# Mutational analysis of an antibody Fv designed against a YebG family protein

The target was a YebG family protein from Gammaproteobacteria.

Target sequence: MAVEVQYRVVRNGIEKMTFTNKKEADAYDRLLDLAEHIETVLEQAPVSLNEQDREALALFLAQHQAELSGPKKTPARKAAKTAPEAAKAVA

Starting Fv, with heavy (HC) and light (LC) chains each numbered sequentially: VH: QVQLVQSGAEVKKPGASVKVSCKASGYYFGLYNINWVRQAPGQGLEWMGDIHGDIGHAQYDKKFQGRVTMTRDTSISTAYMELSRLRSDDTAVYYCARDNRLSTHDDGMDVWGQGTTVTVSS VL: DIQMTQSPSFLSASVGDRVTITCRASQGIKNALAWYQQKPEKAPKRLIYAGSNLDSGVPSRFSGSGSGTEFTLTISSLQPEDFATYYCQQDYTTQLTFGQGTKLEIK

Predicted structure:
Amino acid sequence: MAVEVQYRVVRNGIEKMTFTNKKEADAYDRLLDLAEHIETVLEQAPVSLNEQDREALALFLAQHQAELSGPKKTPARKAAKTAPEAAKAVA
Amino acid sequence: QVQLVQSGAEVKKPGASVKVSCKASGYYFGLYNINWVRQAPGQGLEWMGDIHGDIGHAQYDKKFQGRVTMTRDTSISTAYMELSRLRSDDTAVYYCARDNRLSTHDDGMDVWGQGTTVTVSS
Amino acid sequence: DIQMTQSPSFLSASVGDRVTITCRASQGIKNALAWYQQKPEKAPKRLIYAGSNLDSGVPSRFSGSGSGTEFTLTISSLQPEDFATYYCQQDYTTQLTFGQGTKLEIK
Repeated sequence: MAVEVQYRVVRNGIEKMTFTNKKEADAYDRLLDLAEHIETVLEQAPVSLNEQDREALALFLAQHQAELSGPKKTPARKAAKTAPEAAKAVA
Repeated sequence: QVQLVQSGAEVKKPGASVKVSCKASGYYFGLYNINWVRQAPGQGLEWMGDIHGDIGHAQYDKKFQGRVTMTRDTSISTAYMELSRLRSDDTAVYYCARDNRLSTHDDGMDVWGQGTTVTVSS
Repeated sequence: DIQMTQSPSFLSASVGDRVTITCRASQGIKNALAWYQQKPEKAPKRLIYAGSNLDSGVPSRFSGSGSGTEFTLTISSLQPEDFATYYCQQDYTTQLTFGQGTKLEIK
């Protein structure tokens, strides 16, 4: 018989998801924190959103946060990037 | 409109496996869990497990642990439930149903598939 | 696991009657309870979520109440289309459970 560990992600006392891996539980917890924060920001949006749509949009944005990076930067006036070294140097 | 459409009826022999599909449309699949619920003839509803549409994390009822596998393919918005080592008492209608336990205002399963009849007979 | 117990298991009533179905949880579940209606050979349909909120398109003769361990579904004036089986379900934990059902029949 082995010891089993379970990580529960909880909001307002209600279980949302259960994991056996702490890293996965922590990642999901941070996702929900971000969604809750985005929802608070959306309360100030200049458009009318009902509560359900605001929650869905906040979660969608949280799930896609990596895609919300700004547009690709315009290169500087001079070549900004170092060229790879052509020699077979040992690292 | 939000819709869950399941694969057709299946007839299986004891010891076989069955894989039921559930195709979602009309919403962003990654926001919701897909639950699998079965109902034997003349019996009540029995929760089997669920899977998260985006992260693919599955949870199973202990009764089915070791016999059930739930998966999804986000590119076609489809969830799957596979039940192995079938017995005659696995004869039931199998439903998929979505829920969003991330929402503070939405408890339970708001949209259900039409059901898939699985008959296990020798 | 949280056991959900419905009462009664069978209910015989006439069109126009007021009926009450109860659901008891084996532990406190706050308001994390939904009610479903199921007609023969059909998928269940959600009626009530979060204990007391009416789903869109559900007639106002349906109401839900309760919190903690005891919940009720009330139909204030039965219609012919209300004869069905009713289930409660908790999602307070990630191990979801249904009540055993209440079959509502014509008297």

All structures were computer models, and effects on binding were predicted from their interfaces rather than measured.

## 1. HC T104R, HC H105Y and LC T94V

The candidate carrying HC T104R, HC H105Y and LC T94V ranked better than the starting design and became the template. HC Thr104 had hydrogen-bonded to target Glu55, whereas arginine formed salt bridges with both Glu39 and Glu55. HC Tyr105 traded histidine's hydrogen bonds for packing against target Glu51, Gln52 and Glu55. LC Val94 gave up threonine's side-chain hydrogen bonds, but kept the backbone bond to target Glu15 and lay against Glu15, Met17 and Thr18. A positive charge plausibly suited the acidic helical surface, although no mutation was tested alone.

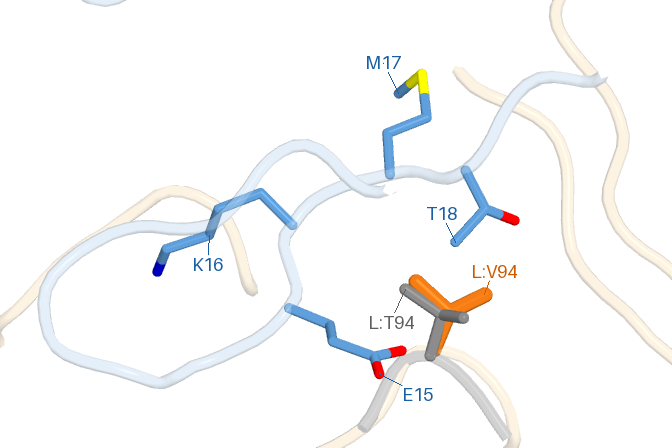
LC T94V beside target Glu15, Lys16, Met17 and Thr18, with the old side chain in gray, the new in orange and target residues in blue. Each close-up shows one of several predicted models, with close polar atoms joined by dashes; the text counts only contacts that most of the models share.

## 2. HC H57N and HC A58T

Predicted affinity decreased with HC H57N and HC A58T. Like histidine, HC Asn57 contacted target Met17 and Phe19 and bonded to the Thr18 backbone, while HC Thr58 only grazed Thr18. The smaller amide may have covered this hydrophobic patch less well than a ring, but the contacts gave no clear explanation.

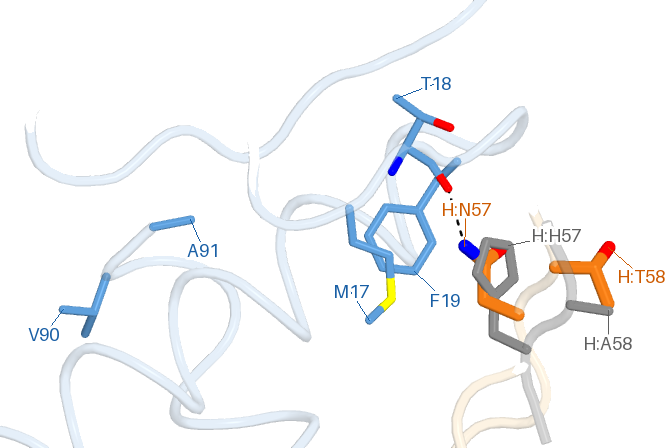
HC H57N and HC A58T with target Met17, Thr18 and Phe19.

## 3. LC K30S and LC Y49L

LC K30S with LC Y49L left the ranking essentially unchanged, and the template was kept. Serine lost the hydrogen bond from LC Lys30 to the target Asn12 backbone, and LC framework position 49 made no stable contact with either side chain. The lost bond was perhaps dispensable, or offset by a new one between HC Tyr105 and target Glu51.

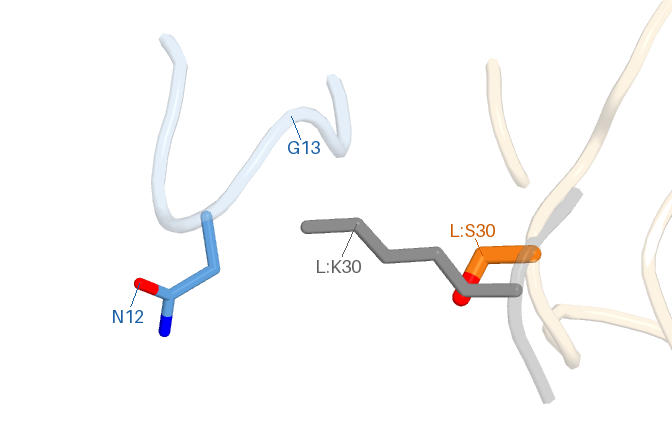
LC K30S near target Asn12 and Gly13.

## 4. HC H57E, LC Y49I and LC Y92W

Combining HC H57E, LC Y49I and LC Y92W gave a far poorer predicted binder. In the template, HC His57 had engaged target Met17 to Phe19, and LC Tyr92 had engaged target Gly13 to Glu15. The candidate could not be placed reliably on the target, so its contacts were unknown. A charge beside hydrophobic residues and an oversized ring were both possible causes.

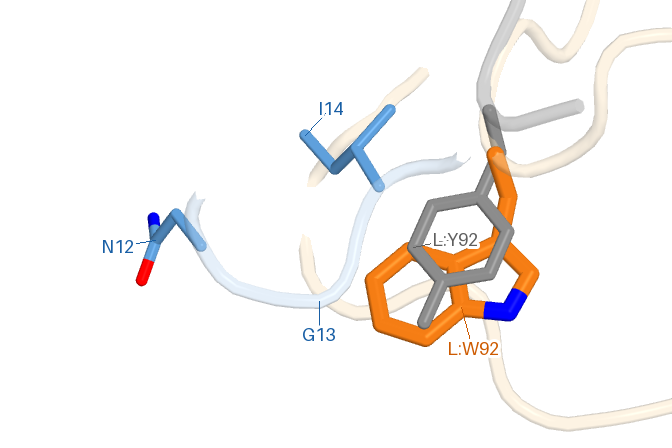
LC Y92W with target Asn12, Gly13 and Ile14.

## 5. HC H57W, HC S103F and HC Y105S

With HC H57W, S103F and Y105S, the Fv ranked worse than the template. HC Ser103 had hydrogen-bonded to target Glu55, and phenylalanine instead packed broadly across the helices, including target Leu32, Ala35 and Leu59. However, the binding pose shifted. HC Trp57 and Gln59 lacked the template's hydrogen bonds to target Thr18, and HC Ser105 replaced aromatic packing with polar contacts. The added helical packing apparently did not compensate for these losses.

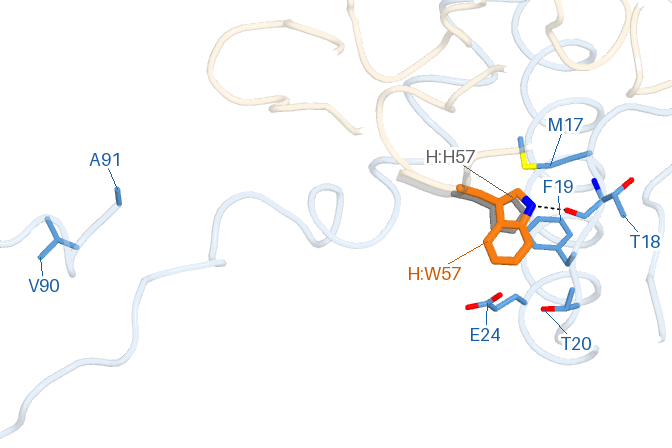
HC H57W beside target Met17, Thr18, Phe19, Thr20 and Glu24.

## 6. LC Y92F

LC Y92F alone had little effect on predicted affinity and was not retained. Phenylalanine lost the hydrogen bond to the target Gly13 backbone, but still rested on Gly13 and Ile14 and paired with the Glu15 main chain. The tyrosine hydroxyl therefore seemed to contribute little.

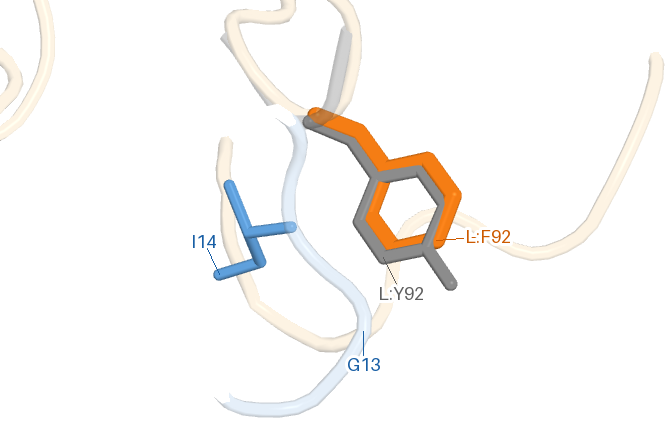
LC Y92F next to target Gly13 and Ile14.

## 7. HC R104S, LC Y92K and LC V94I

The combination of HC R104S, LC Y92K and LC V94I ranked worse. HC Ser104 hydrogen-bonded to target Glu55 but could not replace arginine's salt bridges. LC Lys92 lost contact with target Gly13, LC Ile94 added packing against target Lys16, and HC Gln59 lost its bond to the target Thr18 side chain. Removal of the charge or of the ring could have accounted for the result.

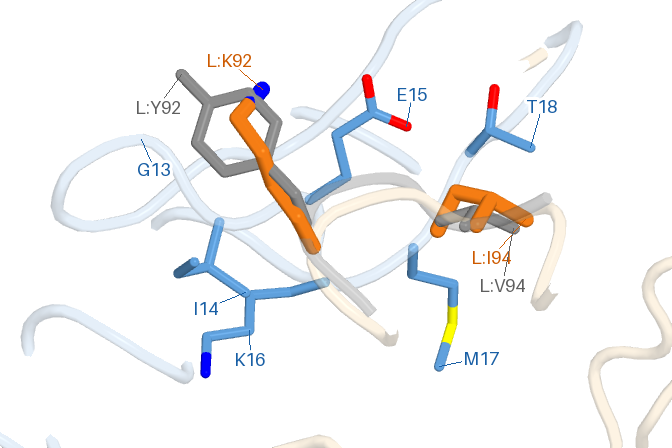
LC V94I and LC Y92K along target Gly13 to Thr18.

## 8. HC Y28I, HC L31W and HC D54T

HC Y28I, L31W and D54T together sharply decreased predicted affinity. HC Ile28 still touched target Phe60 but lost tyrosine's packing and hydrogen bond with His64. HC Leu31 had fitted against target Ala56 and Leu59, whereas tryptophan met Phe60 instead. HC position 54 remained at the fringe of target Gln63. CDR-H1 probably matched this helix less well, with one side chain too short and the other too bulky.

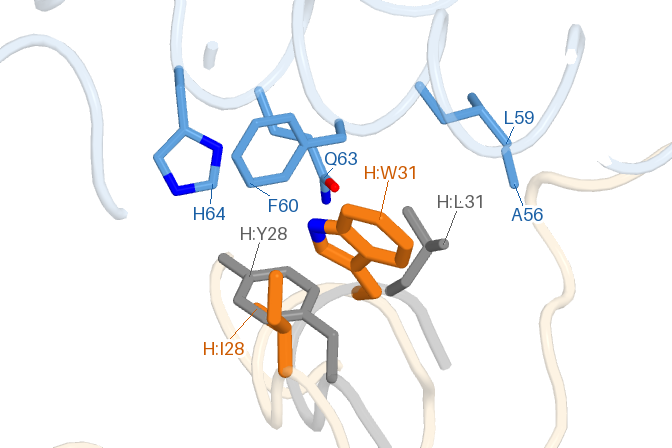
HC L31W and HC Y28I with target Ala56, Leu59, Phe60, Gln63 and His64.

## 9. HC L31D and LC Y49L

The candidate with HC L31D and LC Y49L was a poorer predicted binder. HC Asp31 left target Ala56 and Leu59 for the more polar Gln63 and His64. The Fv shifted, losing the bonds from HC Tyr28 to target His64 and from HC Gly30 to target Gln63. LC Leu49 only brushed target Gln52 and had appeared in the neutral candidate 3, so a carboxylate at a hydrophobic site was the likelier cause.

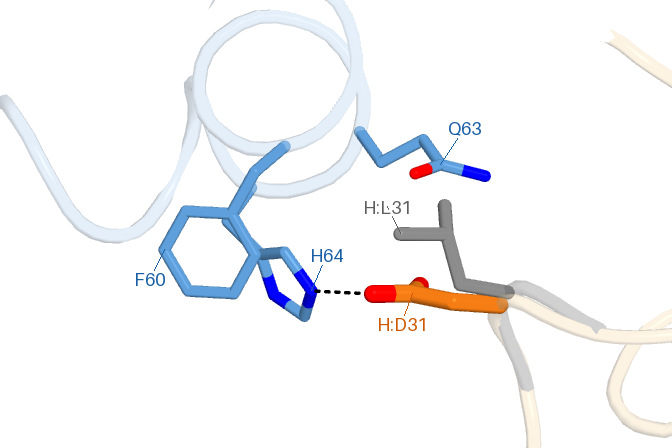
HC L31D with target Phe60, Gln63 and His64, the old binder superimposed on the new pose.

## 10. LC N31K

After LC N31K, the candidate ranked level with the template, which stayed in use. Neither side chain made a lasting contact, so the added charge presumably lay too far from the target to matter.

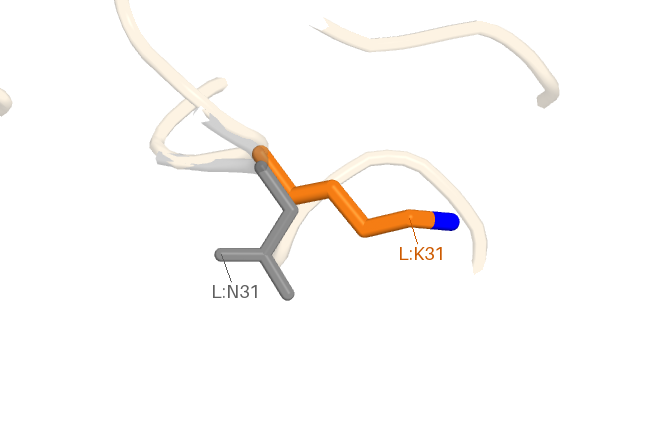
LC N31K, with no target residue near enough to be shown.

## 11. HC D107P and LC K30Q

Predicted affinity increased with HC D107P and LC K30Q, and both entered the template. LC Gln30 preserved lysine's bond to the target Asn12 backbone, and HC position 107 had no stable contact before or after. HC Arg101 gained a bond to the target Glu15 backbone, while HC Leu102 lost its packing against target Tyr28. Proline may have stiffened CDR-H3 or usefully removed a negative charge, but the contacts did not establish a cause.

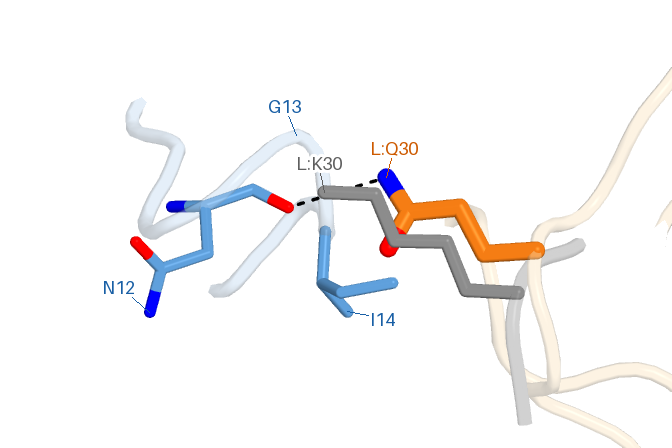
LC K30Q near target Asn12, Gly13 and Ile14.

## 12. HC G56R and LC Y92P

HC G56R paired with LC Y92P ranked worse than the new template. LC Pro92 kept the main-chain bond to target Glu15 but no longer covered Gly13 and Ile14. HC Arg56 added only marginal contact with target Phe19 and Glu24, and nearby HC His57 and Gln59 lost packing against target Phe19 and Met17, respectively. Either mutation could have loosened the fit along the strand.

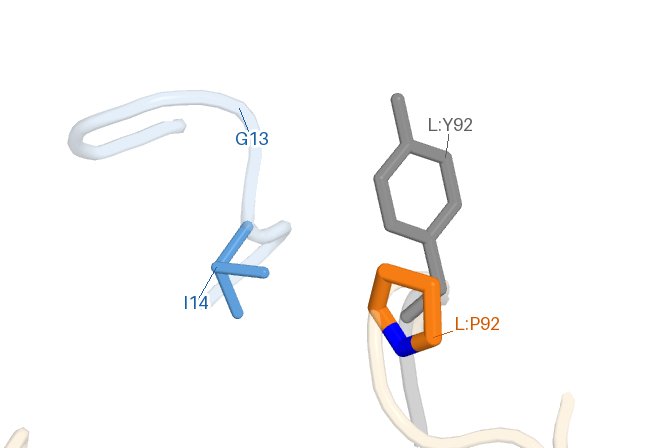
LC Y92P beside target Gly13 and Ile14.

## 13. HC G30K, HC G56Y and HC L102Y

HC G30K, G56Y and L102Y produced a comparable predicted binder and were not carried forward. HC Lys30 kept the backbone bond to target Gln63, and HC Tyr56, like glycine, found no steady partner. HC Leu102 had touched target Lys16 and Leu59; tyrosine bonded to Lys16 through its backbone and packed against Leu32, Ala35, Glu55 and Leu59. HC Arg101 lost its bond to target Glu15. Wider helical contact again brought no evident net gain.

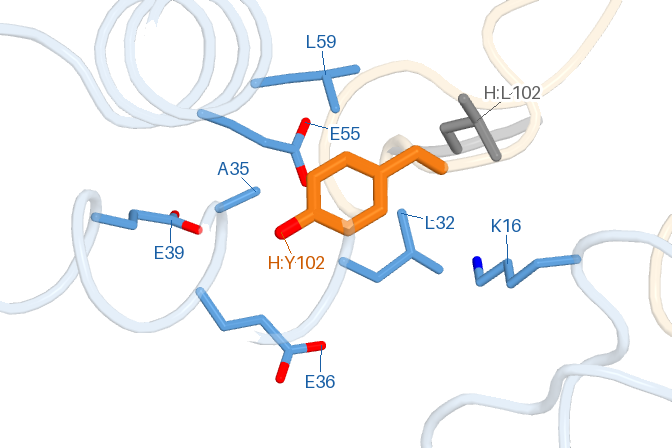
HC L102Y among target Lys16, Leu32, Ala35, Glu36, Glu39, Glu55 and Leu59.

## 14. HC Y105L and LC Y92D

Introducing HC Y105L and LC Y92D decreased predicted affinity. HC Leu105 retained tyrosine's partners, target Glu51, Gln52 and Glu55. LC Asp92 lost the packing against target Gly13 and Ile14, keeping only the main-chain bond to Glu15, and HC His52 lost contact with target Met17. Replacing a ring with an acid near target Glu15 was a plausible penalty, although the HC mutation may have contributed.

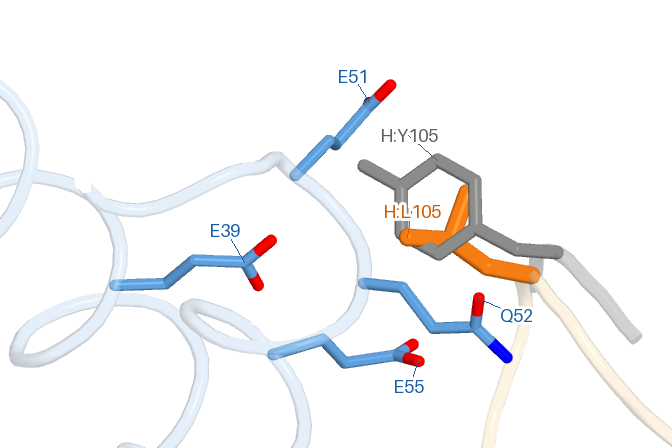
HC Y105L with target Glu39, Glu51, Gln52 and Glu55.

## 15. HC N33F

The single mutation HC N33F gave a better predicted binder, which became the template. Asparagine had made no stable contact, whereas phenylalanine reached target Met17, already bordered by HC His52, HC His57 and LC Val94. Fuller burial of this hydrophobic side chain probably outweighed the loss of the bond between HC Arg101 and target Glu15.

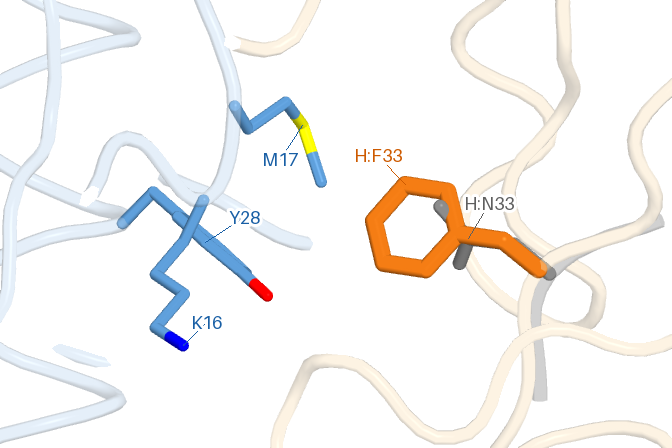
HC N33F with target Lys16, Met17 and Tyr28.

## 16. HC Q59Y and LC A32F

The candidate bearing HC Q59Y and LC A32F ranked far worse. HC Gln59 had touched target Met17 and hydrogen-bonded to both the backbone and side chain of Thr18; tyrosine merely rested on Thr18. LC Phe32 met target Ile14 more fully than alanine had, but LC Gln30 and Tyr92 lost their contacts with target Asn12 and Gly13, respectively. The larger rings may have crowded a surface better served by smaller residues.

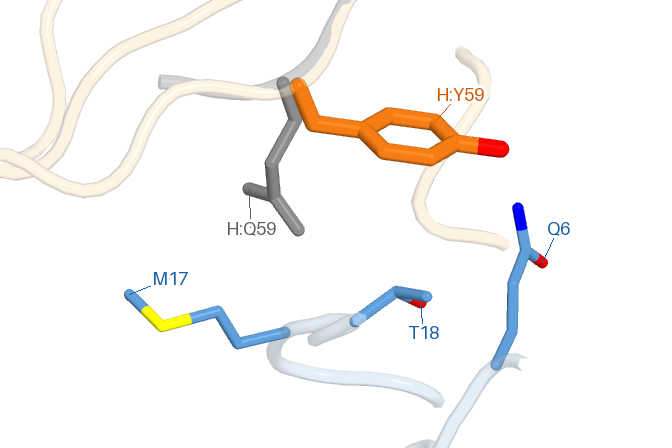
HC Q59Y near target Gln6, Met17 and Thr18.

## 17. HC R104P, LC N53S and LC D55Q

A large decrease in predicted affinity followed HC R104P, LC N53S and LC D55Q. HC Pro104 lay against target Glu55 but, lacking both a charge and a backbone NH, made neither the salt bridges nor the backbone hydrogen bond. Neither LC position had stable target contacts before or after, which made proline the probable cause.

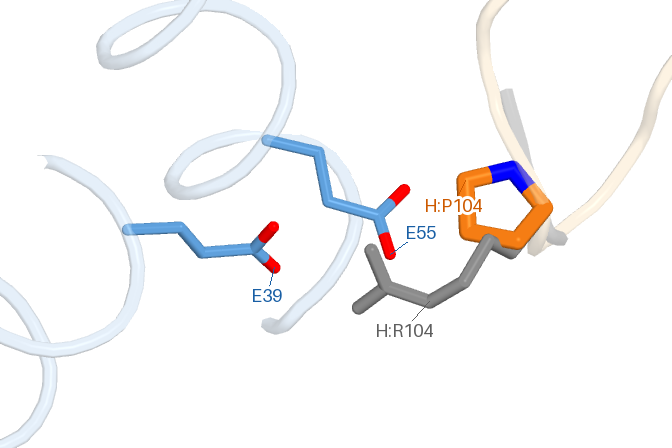
HC R104P with target Glu39 and Glu55.

## 18. LC Y92F

On the updated template, LC Y92F again ranked about the same and was not adopted. Both rings covered target Gly13 and Ile14, and the main-chain bond to Glu15 persisted, consistent with a dispensable hydroxyl.

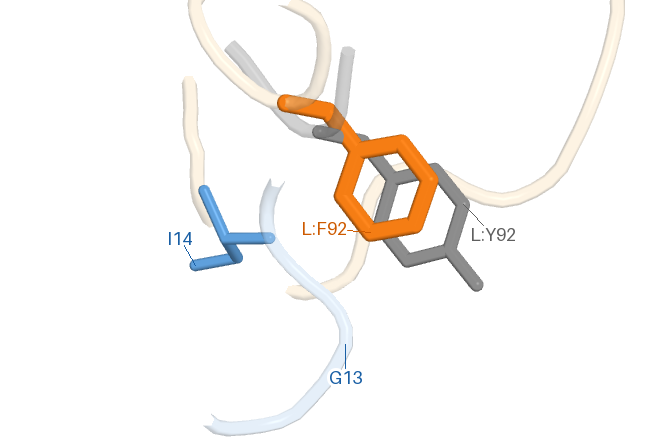
LC Y92F alongside target Gly13 and Ile14.

## Final design and target preferences

Candidate 15 was the best overall and ranked far better than the starting Fv, with a confidently modelled interface. It carried HC N33F, T104R, H105Y and D107P, together with LC K30Q and T94V.

Final sequence: VH: QVQLVQSGAEVKKPGASVKVSCKASGYYFGLYFINWVRQAPGQGLEWMGDIHGDIGHAQYDKKFQGRVTMTRDTSISTAYMELSRLRSDDTAVYYCARDNRLSRYDPGMDVWGQGTTVTVSS VL: DIQMTQSPSFLSASVGDRVTITCRASQGIQNALAWYQQKPEKAPKRLIYAGSNLDSGVPSRFSGSGSGTEFTLTISSLQPEDFATYYCQQDYTVQLTFGQGTKLEIK

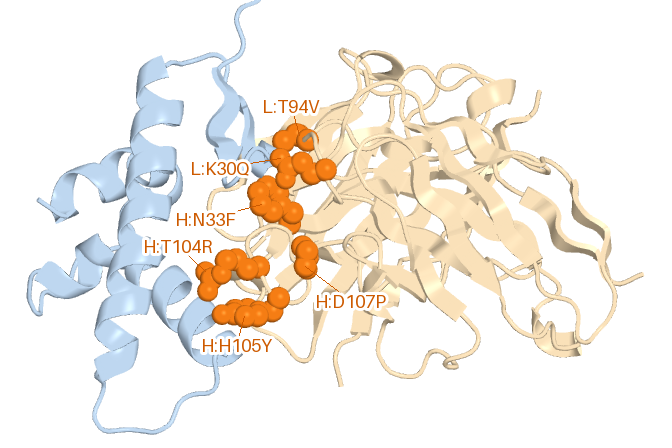
The final complex, with the target in pale blue, the binder in pale orange and side chains that differ from the start as orange spheres.

Along the target strand, the predictions favored enclosing Met17 while preserving hydrogen bonds to Glu15 and Thr18. HC Phe33 was the only isolated improvement, and it worked alongside HC His52, His57 and Gln59 and a small hydrophobic LC Val94. LC position 92 appeared to prefer tyrosine or phenylalanine over target Gly13 and Ile14.

On the helices, the favored designs placed a long, positive HC Arg104 against target Glu39 and Glu55, flanked by a small, polar HC Ser103 and an aromatic HC Tyr105. They also kept an aliphatic HC Leu31 against target Ala56 and Leu59, and HC Tyr28 against target Phe60 and His64.

The predictions disfavored candidates that replaced HC His57, Gln59 or Arg104, put an acid or tryptophan at HC position 31, or put a charged residue, proline or tryptophan at LC position 92. These cautions were inferred from combined mutations. Added bulk generally brought no predicted benefit when it came at the cost of established packing and hydrogen bonds along the strand.